# Variants of a minibinder against ribonuclease VapC

The target is ribonuclease VapC: MTPSYLIDTDWIIHYLNGQEEIVKRLVALRKEGLAISVISLAELYEGVYYSTNPKGDKKALDDFLTGVLILGLEDEICKIFGKERGKLRKLKIVIGDFDLLIAATCLCYNLTLLTNNIKHFKIVEKLNIISINKPHK

The starting minibinder: QRRSKGTRLFFRGLAEEFKKYLAEQGLSSDSEAFTDREAARKALGLNDKQADRYIAYLEQEAQ

In silico complex, binder last:
């Protein structure tokens, strides 16, 4: 089945740390198909190998990965990235490379992005975003 | 050996969903169906790796 959701790195970290609202939402959404970008995977491995408990963190990451599709970078994603970067540059809007590649992946496969980084991603036109924001905890 | 908090909460959520499914079928959570890998896999929509991990979770919680 084609996935419906792409999980941003921040939600994955919240999941691994046991944030109940995030875990509960991912349980609920799993049947519609969950994916992550290889970009997020790279960021997660950076955290694992810098960790004070790399073996335990890798095991937790491996468990999480059993339930998601990992999407690599394809030519169409790169094309969308270039188009969006050019458009945003004309508007003098700066967005990080990793964030824009994640957004381009969502646009390429028509995925809804699960993230709390709304400010980063709201500048990308036509990107569907779901966020779980809690004011000032 | 301990599992991450997120993984434990995820499989607990799956177990609660399956208990609810069984109750809707007229079966208690004490039935053999609750620990049946194939019944859980189909009802919860799991792939084979997830189904194995779910059964391992149930076995760990029973100890």
């Amino acid at each position: 089945m084609t996935p419906s959701y792409l999980i941003d790195t921040d939600w994955i970290i919240h999941y691994l740390n046991g944030q109940e609202e995030i875990v509960k939402r991912l349980v609920a959404l799993r049947k519609e198909g969950l994916a992550i970008s290889v970009i997020s995977l790279a960021e997660l491995y950076e955290g694992v190998y810098y960790s004070t408990n790399p073996k335990g963190d890798k095991k937790a990451l491996d468990d999480f990965l059993t339930g998601v599709l990992i999407l690599g970078l394809e030519d169409e994603i790169c094309k969308i990235f270039g188009k969006e970067r050019g458009k945003l540059r004309k508007l003098k809007i700066v967005i990080g490379d990793f964030d824009l590649l994640i957004a381009a992946t969502c646009l390429c496969y028509n995925l809804t992005l699960l993230t709390n980084n709304i400010k980063h991603f709201k500048i990308v036109e036509k990107l569907n975003i779901i966020s779980i924001n809690k004011p000032h905890k | 050996q301990r599992r991450s908090k997120g993984t434990r909460l995820f499989f607990r959520g799956l177990a609660e969903e399956f208990k609810k499914y069984l109750a809707e079928q007229g079966l208690s959570s004490d039935s053999e169906a609750f620990t049946d890998r194939e019944a859980a896999r189909k009802a919860l929509g799991l792939n084979d790796k997830q189904a194995d991990r779910y059964i391992a979770y149930l076995e760990q919680e029973a100890q």

Nothing here comes from a measurement; every structure and every effect on binding is predicted.

## Helices 1 and 3 of the binder

The first variant changes leucine 14 to glutamine in binder helix 1, where the leucine rests against the target's Arg30. In the calculations, this edit is predicted to weaken binding severely. No reliable bound arrangement emerges, so there are no new contacts to inspect. Leucine probably covers the aliphatic stretch of the arginine better than a polar amide can. The starting sequence remains the working design.

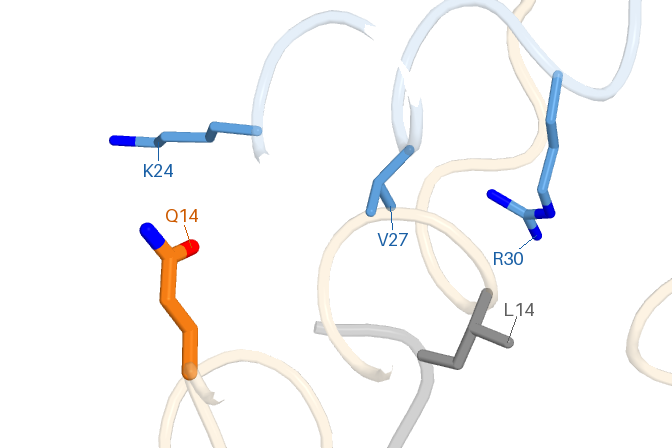
Leucine 14 to glutamine, laid onto the earlier pose, with the old side chain in gray, the new one in orange, and target Lys24, Val27 and Arg30 in blue. These views use one predicted model apiece and draw its polar contacts as dashes; the text goes by what most predictions agree on, which may be fewer bonds.

The next variant combines lysine 5 to serine with glycine 6 to histidine. Binder Lys5 lies against target Gly18, while Gly6 just brushes target Tyr15, Leu16, Gly18 and Val23. When the pair is modeled, the complex is strongly destabilized, and neither edit is kept. The binder cannot be placed with confidence. A histidine ring may not fit where glycine sat, but its effect cannot be separated from the loss of the lysine.

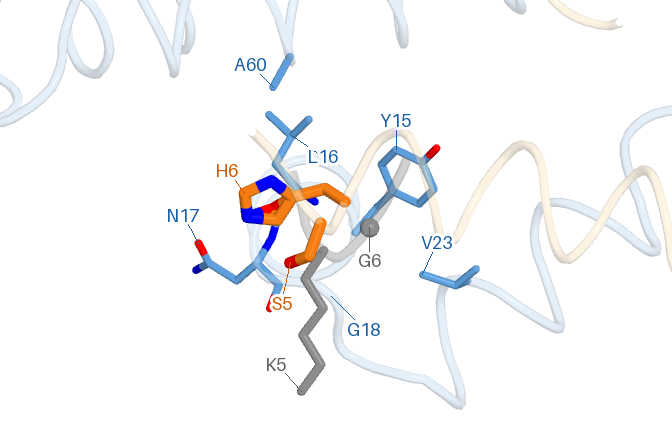
Lysine 5 to serine and glycine 6 to histidine, with target Tyr15, Leu16, Gly18 and Val23.

In binder helix 3, glutamine 50 to aspartate replaces a side chain that leans on target Thr66 and Gly67. Judged against the working design, it confers diminished predicted binding and is dropped. Asp50 only grazes those two residues, presumably because it is shorter, and its carboxylate is also harder to strip of water.

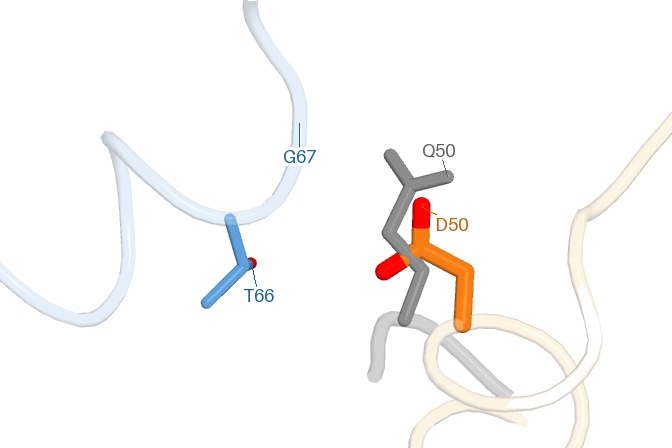
Glutamine 50 to aspartate, with target Thr66 and Gly67.

Back in helix 1, phenylalanine 10 to tryptophan comes together with leucine 14 to tryptophan. The phenylalanine sits against target Tyr15 and Val27, and the leucine against target Arg30. What the pair does, basically, is cut predicted binding sharply, so the working design stands. There is no convincing model of the complex. Two indoles on one helical face may be too bulky, though either alone could be responsible.

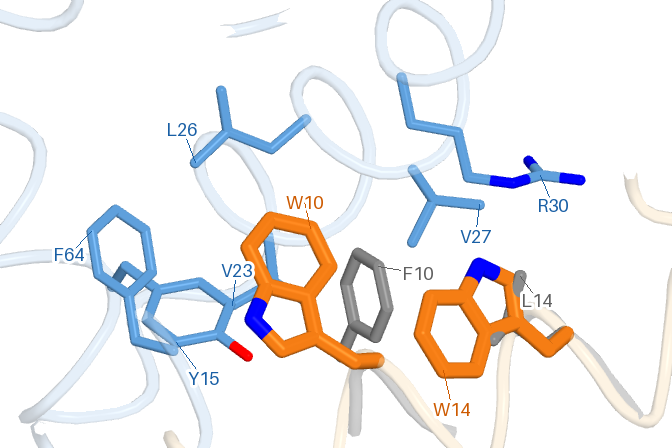
Phenylalanine 10 and leucine 14 to tryptophan, laid onto the earlier pose, with target Tyr15, Val27 and Arg30.

Another variant pairs arginine 12 to proline with arginine 53 to aspartate. Binder Arg12 hardly reaches target Glu20; binder Arg53 forms a salt bridge with target Asp63 but also sits near the positive charge of target Lys59. The prediction: binding deteriorates badly, with no dependable pose, and both edits are discarded. Proline could disrupt helix 1, and aspartate would put an acid opposite Asp63, so there are two plausible causes.

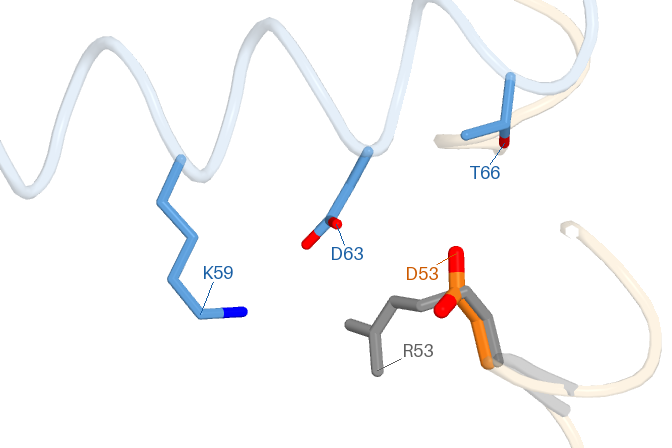
Arginine 53 to aspartate, laid onto the earlier pose, with target Lys59, Asp63 and Thr66.

## Helix 1 and the N-terminal loop

Leucine 9 to methionine alters the binder residue that covers target Gly18 and Val23. In the calculations, it is predicted to weaken binding, and the leucine stays. Met9 keeps both contacts and even reaches target Glu20, so the contacts do not explain the loss. Perhaps the more flexible chain costs more to hold in place.

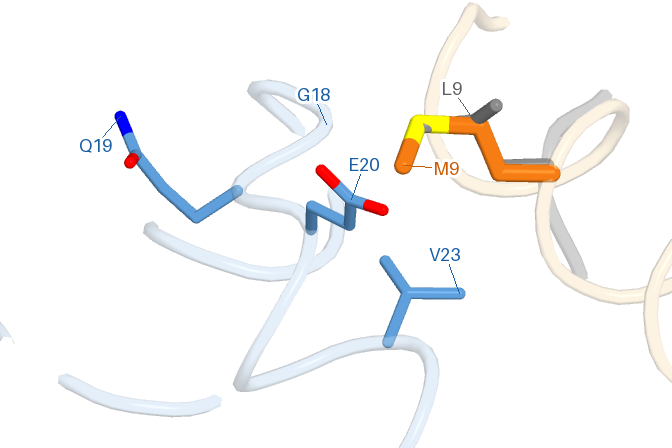
Leucine 9 to methionine, with target Gly18, Gln19, Glu20 and Val23.

Leucine 9 to histidine puts a ring at the same spot over target Gly18 and Val23. When it is modeled, the complex is destabilized, and the edit is set aside. His9 holds only Val23, and binder Lys5 also comes away from Gly18. Taken with the methionine result, this suggests that the patch prefers a branched aliphatic side chain.

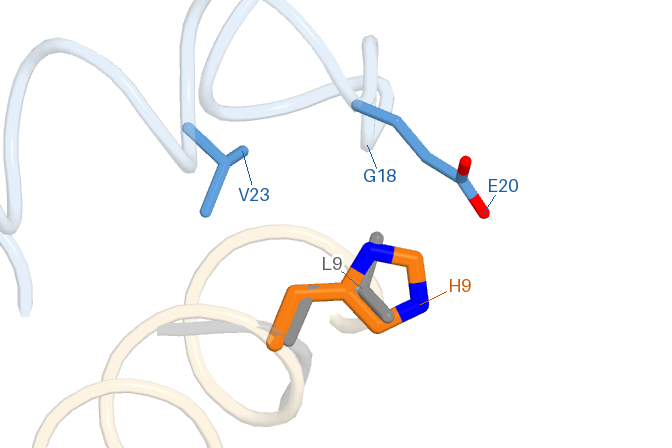
Leucine 9 to histidine, with target Gly18, Glu20 and Val23.

Glycine 6 to glutamate, made alone, adds a side chain where the binder skims target Tyr15, Leu16, Gly18 and Val23. Judged against the working design, it confers greatly diminished predicted binding and is not retained. The binder finds no well-defined position. The helix likely passes too close to the target here to admit a large side chain, which would also fit the earlier variant containing His6.

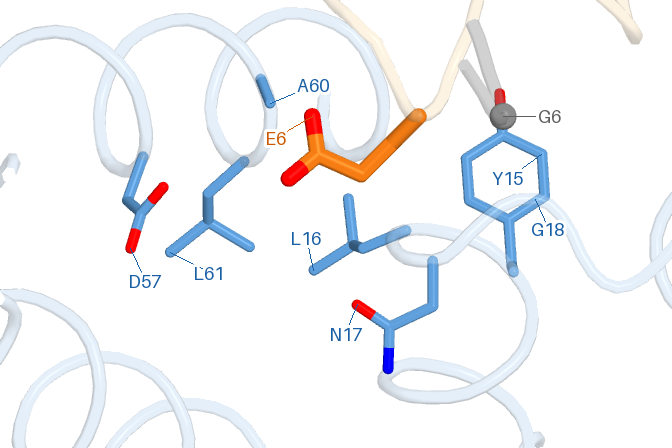
Glycine 6 to glutamate, laid onto the earlier pose, with target Tyr15, Leu16, Gly18, Asp57 and Ala60.

Arginine 2 to asparagine falls in the binder's N-terminal loop, where the arginine has no stable partner on the target. What this edit does is boost predicted binding, and the variant becomes the working design. Asn2 only brushes target Leu16, while neighboring binder Arg3 gains a hydrogen bond to target Asn17. The benefit looks indirect, possibly from removing one charge in a very basic stretch.

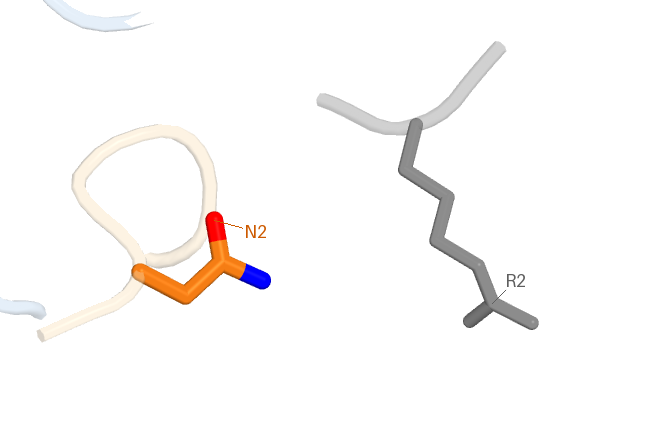
Arginine 2 to asparagine, with the old binder laid onto the new pose and no target residue near enough to draw.

Asparagine 2 to phenylalanine then replaces the residue making that slight contact with target Leu16. The prediction: binding holds about steady, and Asn2 is kept. Phe2 finds no lasting contact, and binder Arg3 loses both its hydrogen bond to target Asn17 and its packing against target Asp57. Since those losses cost so little, the preceding gain may owe more to removing Arg2 than to any particular bond.

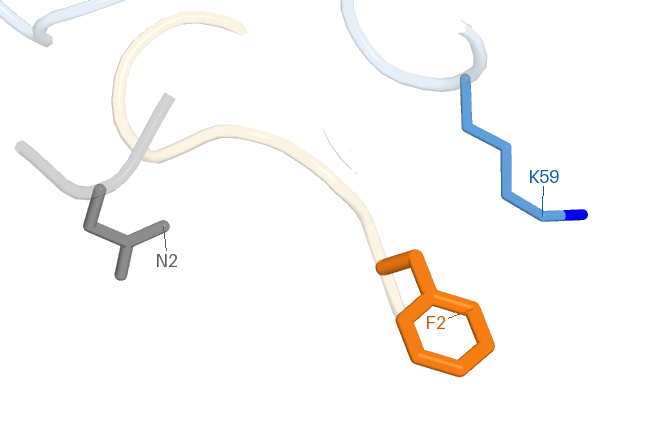
Asparagine 2 to phenylalanine, with the old binder laid onto the new pose and target Lys59 drawn.

Arginine 12 to glutamate reverses a binder charge at the edge of contact with target Glu20. In the calculations, it is predicted to leave binding essentially unchanged, and the arginine remains. Glu12 has no persistent contact with the target, so the position is probably exposed enough in this design to take either charge.

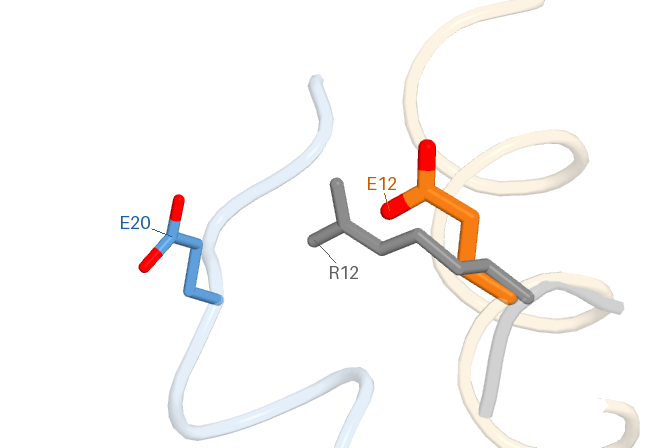
Arginine 12 to glutamate, with target Glu20.

## Opposite the target's Arg30

Leucine 14 to lysine exchanges the binder side chain lying on target Arg30 for a longer, basic one. When it is modeled, the complex is greatly destabilized, and the edit is rejected. No trustworthy pose results. Lysine has methylenes to offer, but it lacks leucine's branched shape and brings a like charge toward the arginine; both could matter.

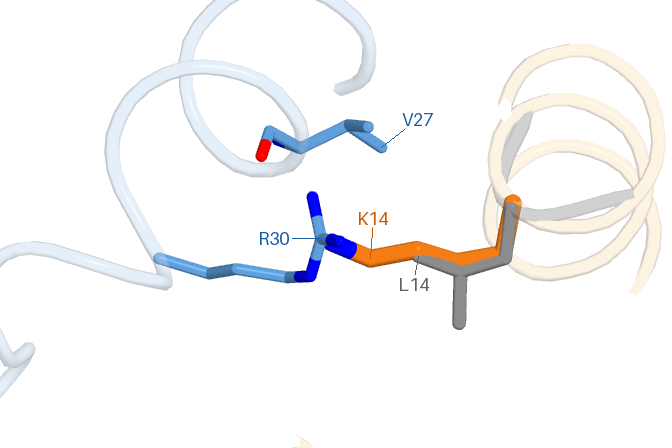
Leucine 14 to lysine, laid onto the earlier pose, with target Val27 and Arg30.

Leucine 14 to alanine leaves a methyl group where the leucine meets target Arg30. Judged against the working design, it confers far poorer predicted binding, again without a settled pose, and Leu14 stays. Alanine adds neither charge nor bulk, so the simplest reading across these substitutions is that leucine's own nonpolar packing is what matters.

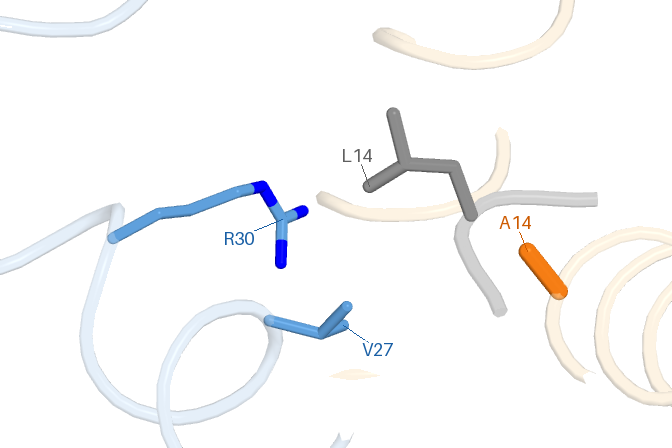
Leucine 14 to alanine, laid onto the earlier pose, with target Val27 and Arg30.

## Around the target's Asp63 and Tyr15

Arginine 3 to leucine and arginine 53 to methionine arrive together. Binder Arg3 touches target Leu16 and Asp57 and hydrogen bonds to Asn17, while binder Arg53 pairs with target Asp63 close to Lys59. What the two edits do, basically, is raise predicted binding by a large margin, and both enter the working design.

Leu3 makes only glancing contact with target Lys59 and Asp63, whereas Met53 lies across target Asp63 and Thr66. Elsewhere, binder Phe10 picks up target Val23, and binder Arg12 forms a salt bridge with target Glu20. Binder Thr7 loosens from Asp63, and the backbone hydrogen bond from binder Ala43 to target Lys31 is lost. Less repulsion near Lys59 and added nonpolar packing may let the binder seat better, but the credit cannot be divided between the edits.

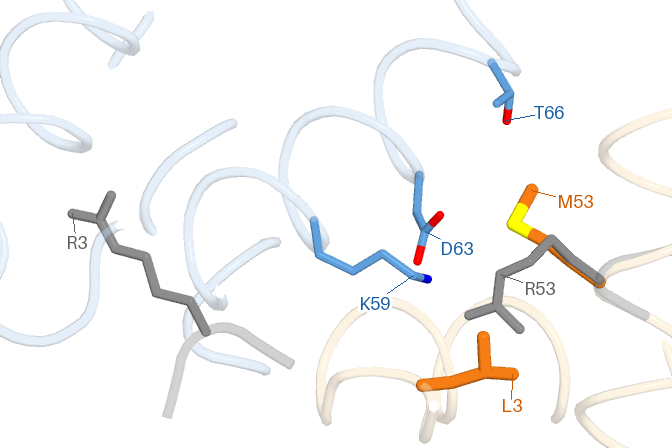
Arginine 3 to leucine and arginine 53 to methionine, with the old binder laid onto the new pose beside target Lys59, Asp63 and Thr66.

Threonine 7 to asparagine changes a helix 1 residue that now only grazes target Tyr15 and Asp63. The prediction: binding improves over the working design, and the edit is carried forward. Asn7 fits against both residues and hydrogen bonds to Tyr15 and to the backbone of target Ala60 and Phe64. Binder Phe10 also gains target Leu26, while binder Lys5 leaves target Gly18. The amide reaches farther than threonine's hydroxyl and offers a separate donor and acceptor, which probably lets it bridge these two segments of the target.

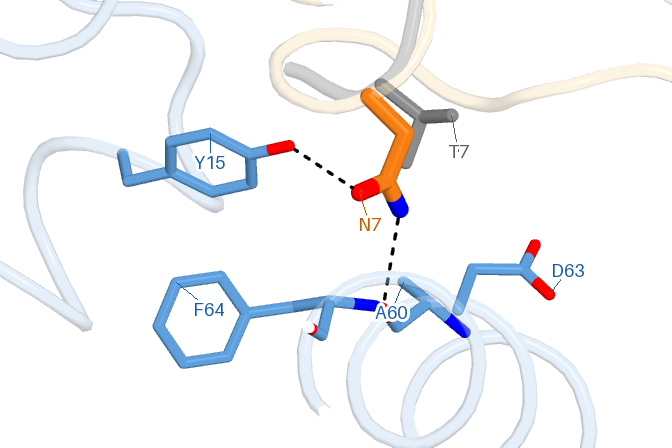
Threonine 7 to asparagine, with target Tyr15, Ala60, Asp63 and Phe64.

## The target's Arg30 and Thr66 patches

Leucine 14 to glutamine is now made in this new background, where the leucine still rests on target Arg30. In the calculations, it is predicted to weaken binding, though less drastically than in the starting design, and it is not kept. Gln14 hydrogen bonds to Arg30, and binder Gly45 gains a backbone hydrogen bond to it too. However, binder Glu17 loses its salt bridge to that arginine, and Asn7 loses its packing on target Asp63 and its bond to the Phe64 backbone. The new hydrogen bonds apparently do not repay those losses.

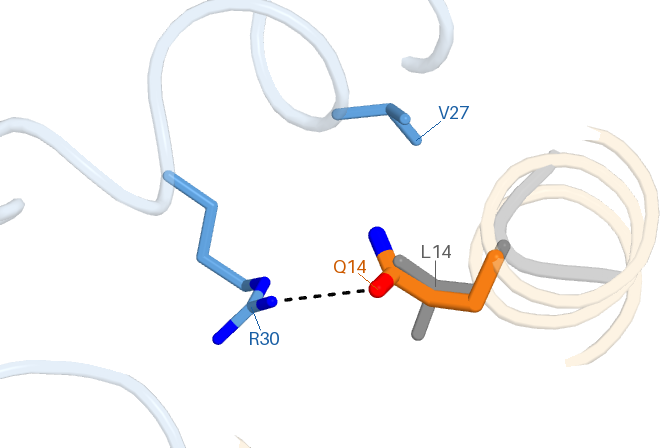
Leucine 14 to glutamine, with target Val27 and Arg30.

Methionine 53 to asparagine replaces the binder side chain spanning target Asp63 and Thr66. When it is modeled, the complex is destabilized, so the methionine stays. Asn53 scarcely reaches either residue. Binder Gln50 gains contact with target Gly67, but Asn7 loses its bond to the target's Phe64 backbone, and Phe10 comes off target Val23 and Leu26. Methionine's long nonpolar chain therefore seems to offer more than the absence of a charge, perhaps helping to keep helix 1 seated.

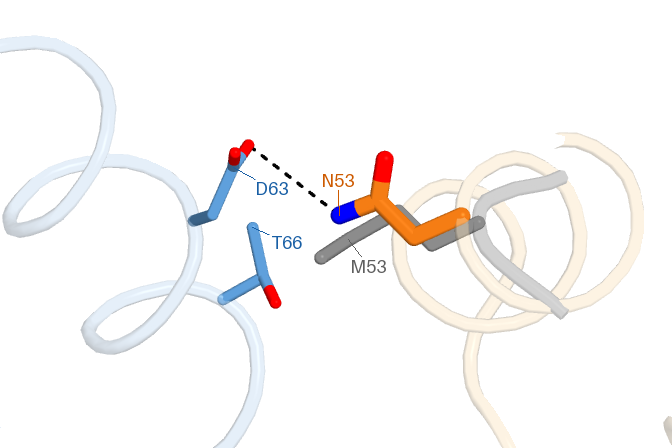
Methionine 53 to asparagine, with target Asp63 and Thr66.

## The whole interface

The best design of the series carries arginine 2 to asparagine, arginine 3 to leucine, threonine 7 to asparagine and arginine 53 to methionine. It is predicted to bind far better than the start, and its interface is modeled with confidence.

Its sequence: QNLSKGNRLFFRGLAEEFKKYLAEQGLSSDSEAFTDREAARKALGLNDKQADMYIAYLEQEAQ

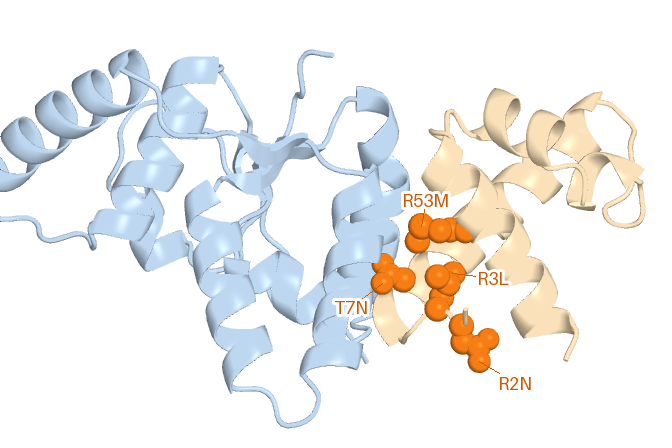
The final complex, with the target in pale blue, the binder in pale orange, and the side chains that differ from the start as orange spheres.

For this target, the predictions favor a binder whose helix 1 presents a closely fitted nonpolar face. Leu9 covers target Gly18 and Val23; Phe10 meets target Tyr15, Val23, Leu26, Val27 and Arg30; and Leu14 lies on Arg30. They also favor glycine at position 6 and an asparagine at position 7 that bonds to Tyr15 and the target backbone. Salt bridges flank this face, from binder Glu17 to target Arg30 and Lys31 and from binder Arg12 to target Glu20. Glu17 is never varied, however, and position 12 tolerates a charge reversal before its bridge forms.

On helix 3, the predictions prefer a long, uncharged methionine at position 53, over target Asp63 and Thr66, and glutamine to aspartate at position 50. Binder Asn47 and Lys49 also hold Thr66, and Leu44 makes a backbone hydrogen bond with target Arg30, though none of these is tested. A less basic N-terminal loop appears to help.

The changes to avoid, by these predictions, are a large side chain at binder position 6, methionine or histidine at 9, tryptophans at 10 and 14 together, a small, polar or charged residue at 14, and a short polar one at 53. Proline at 12 is suspect as well, although it is never tried alone.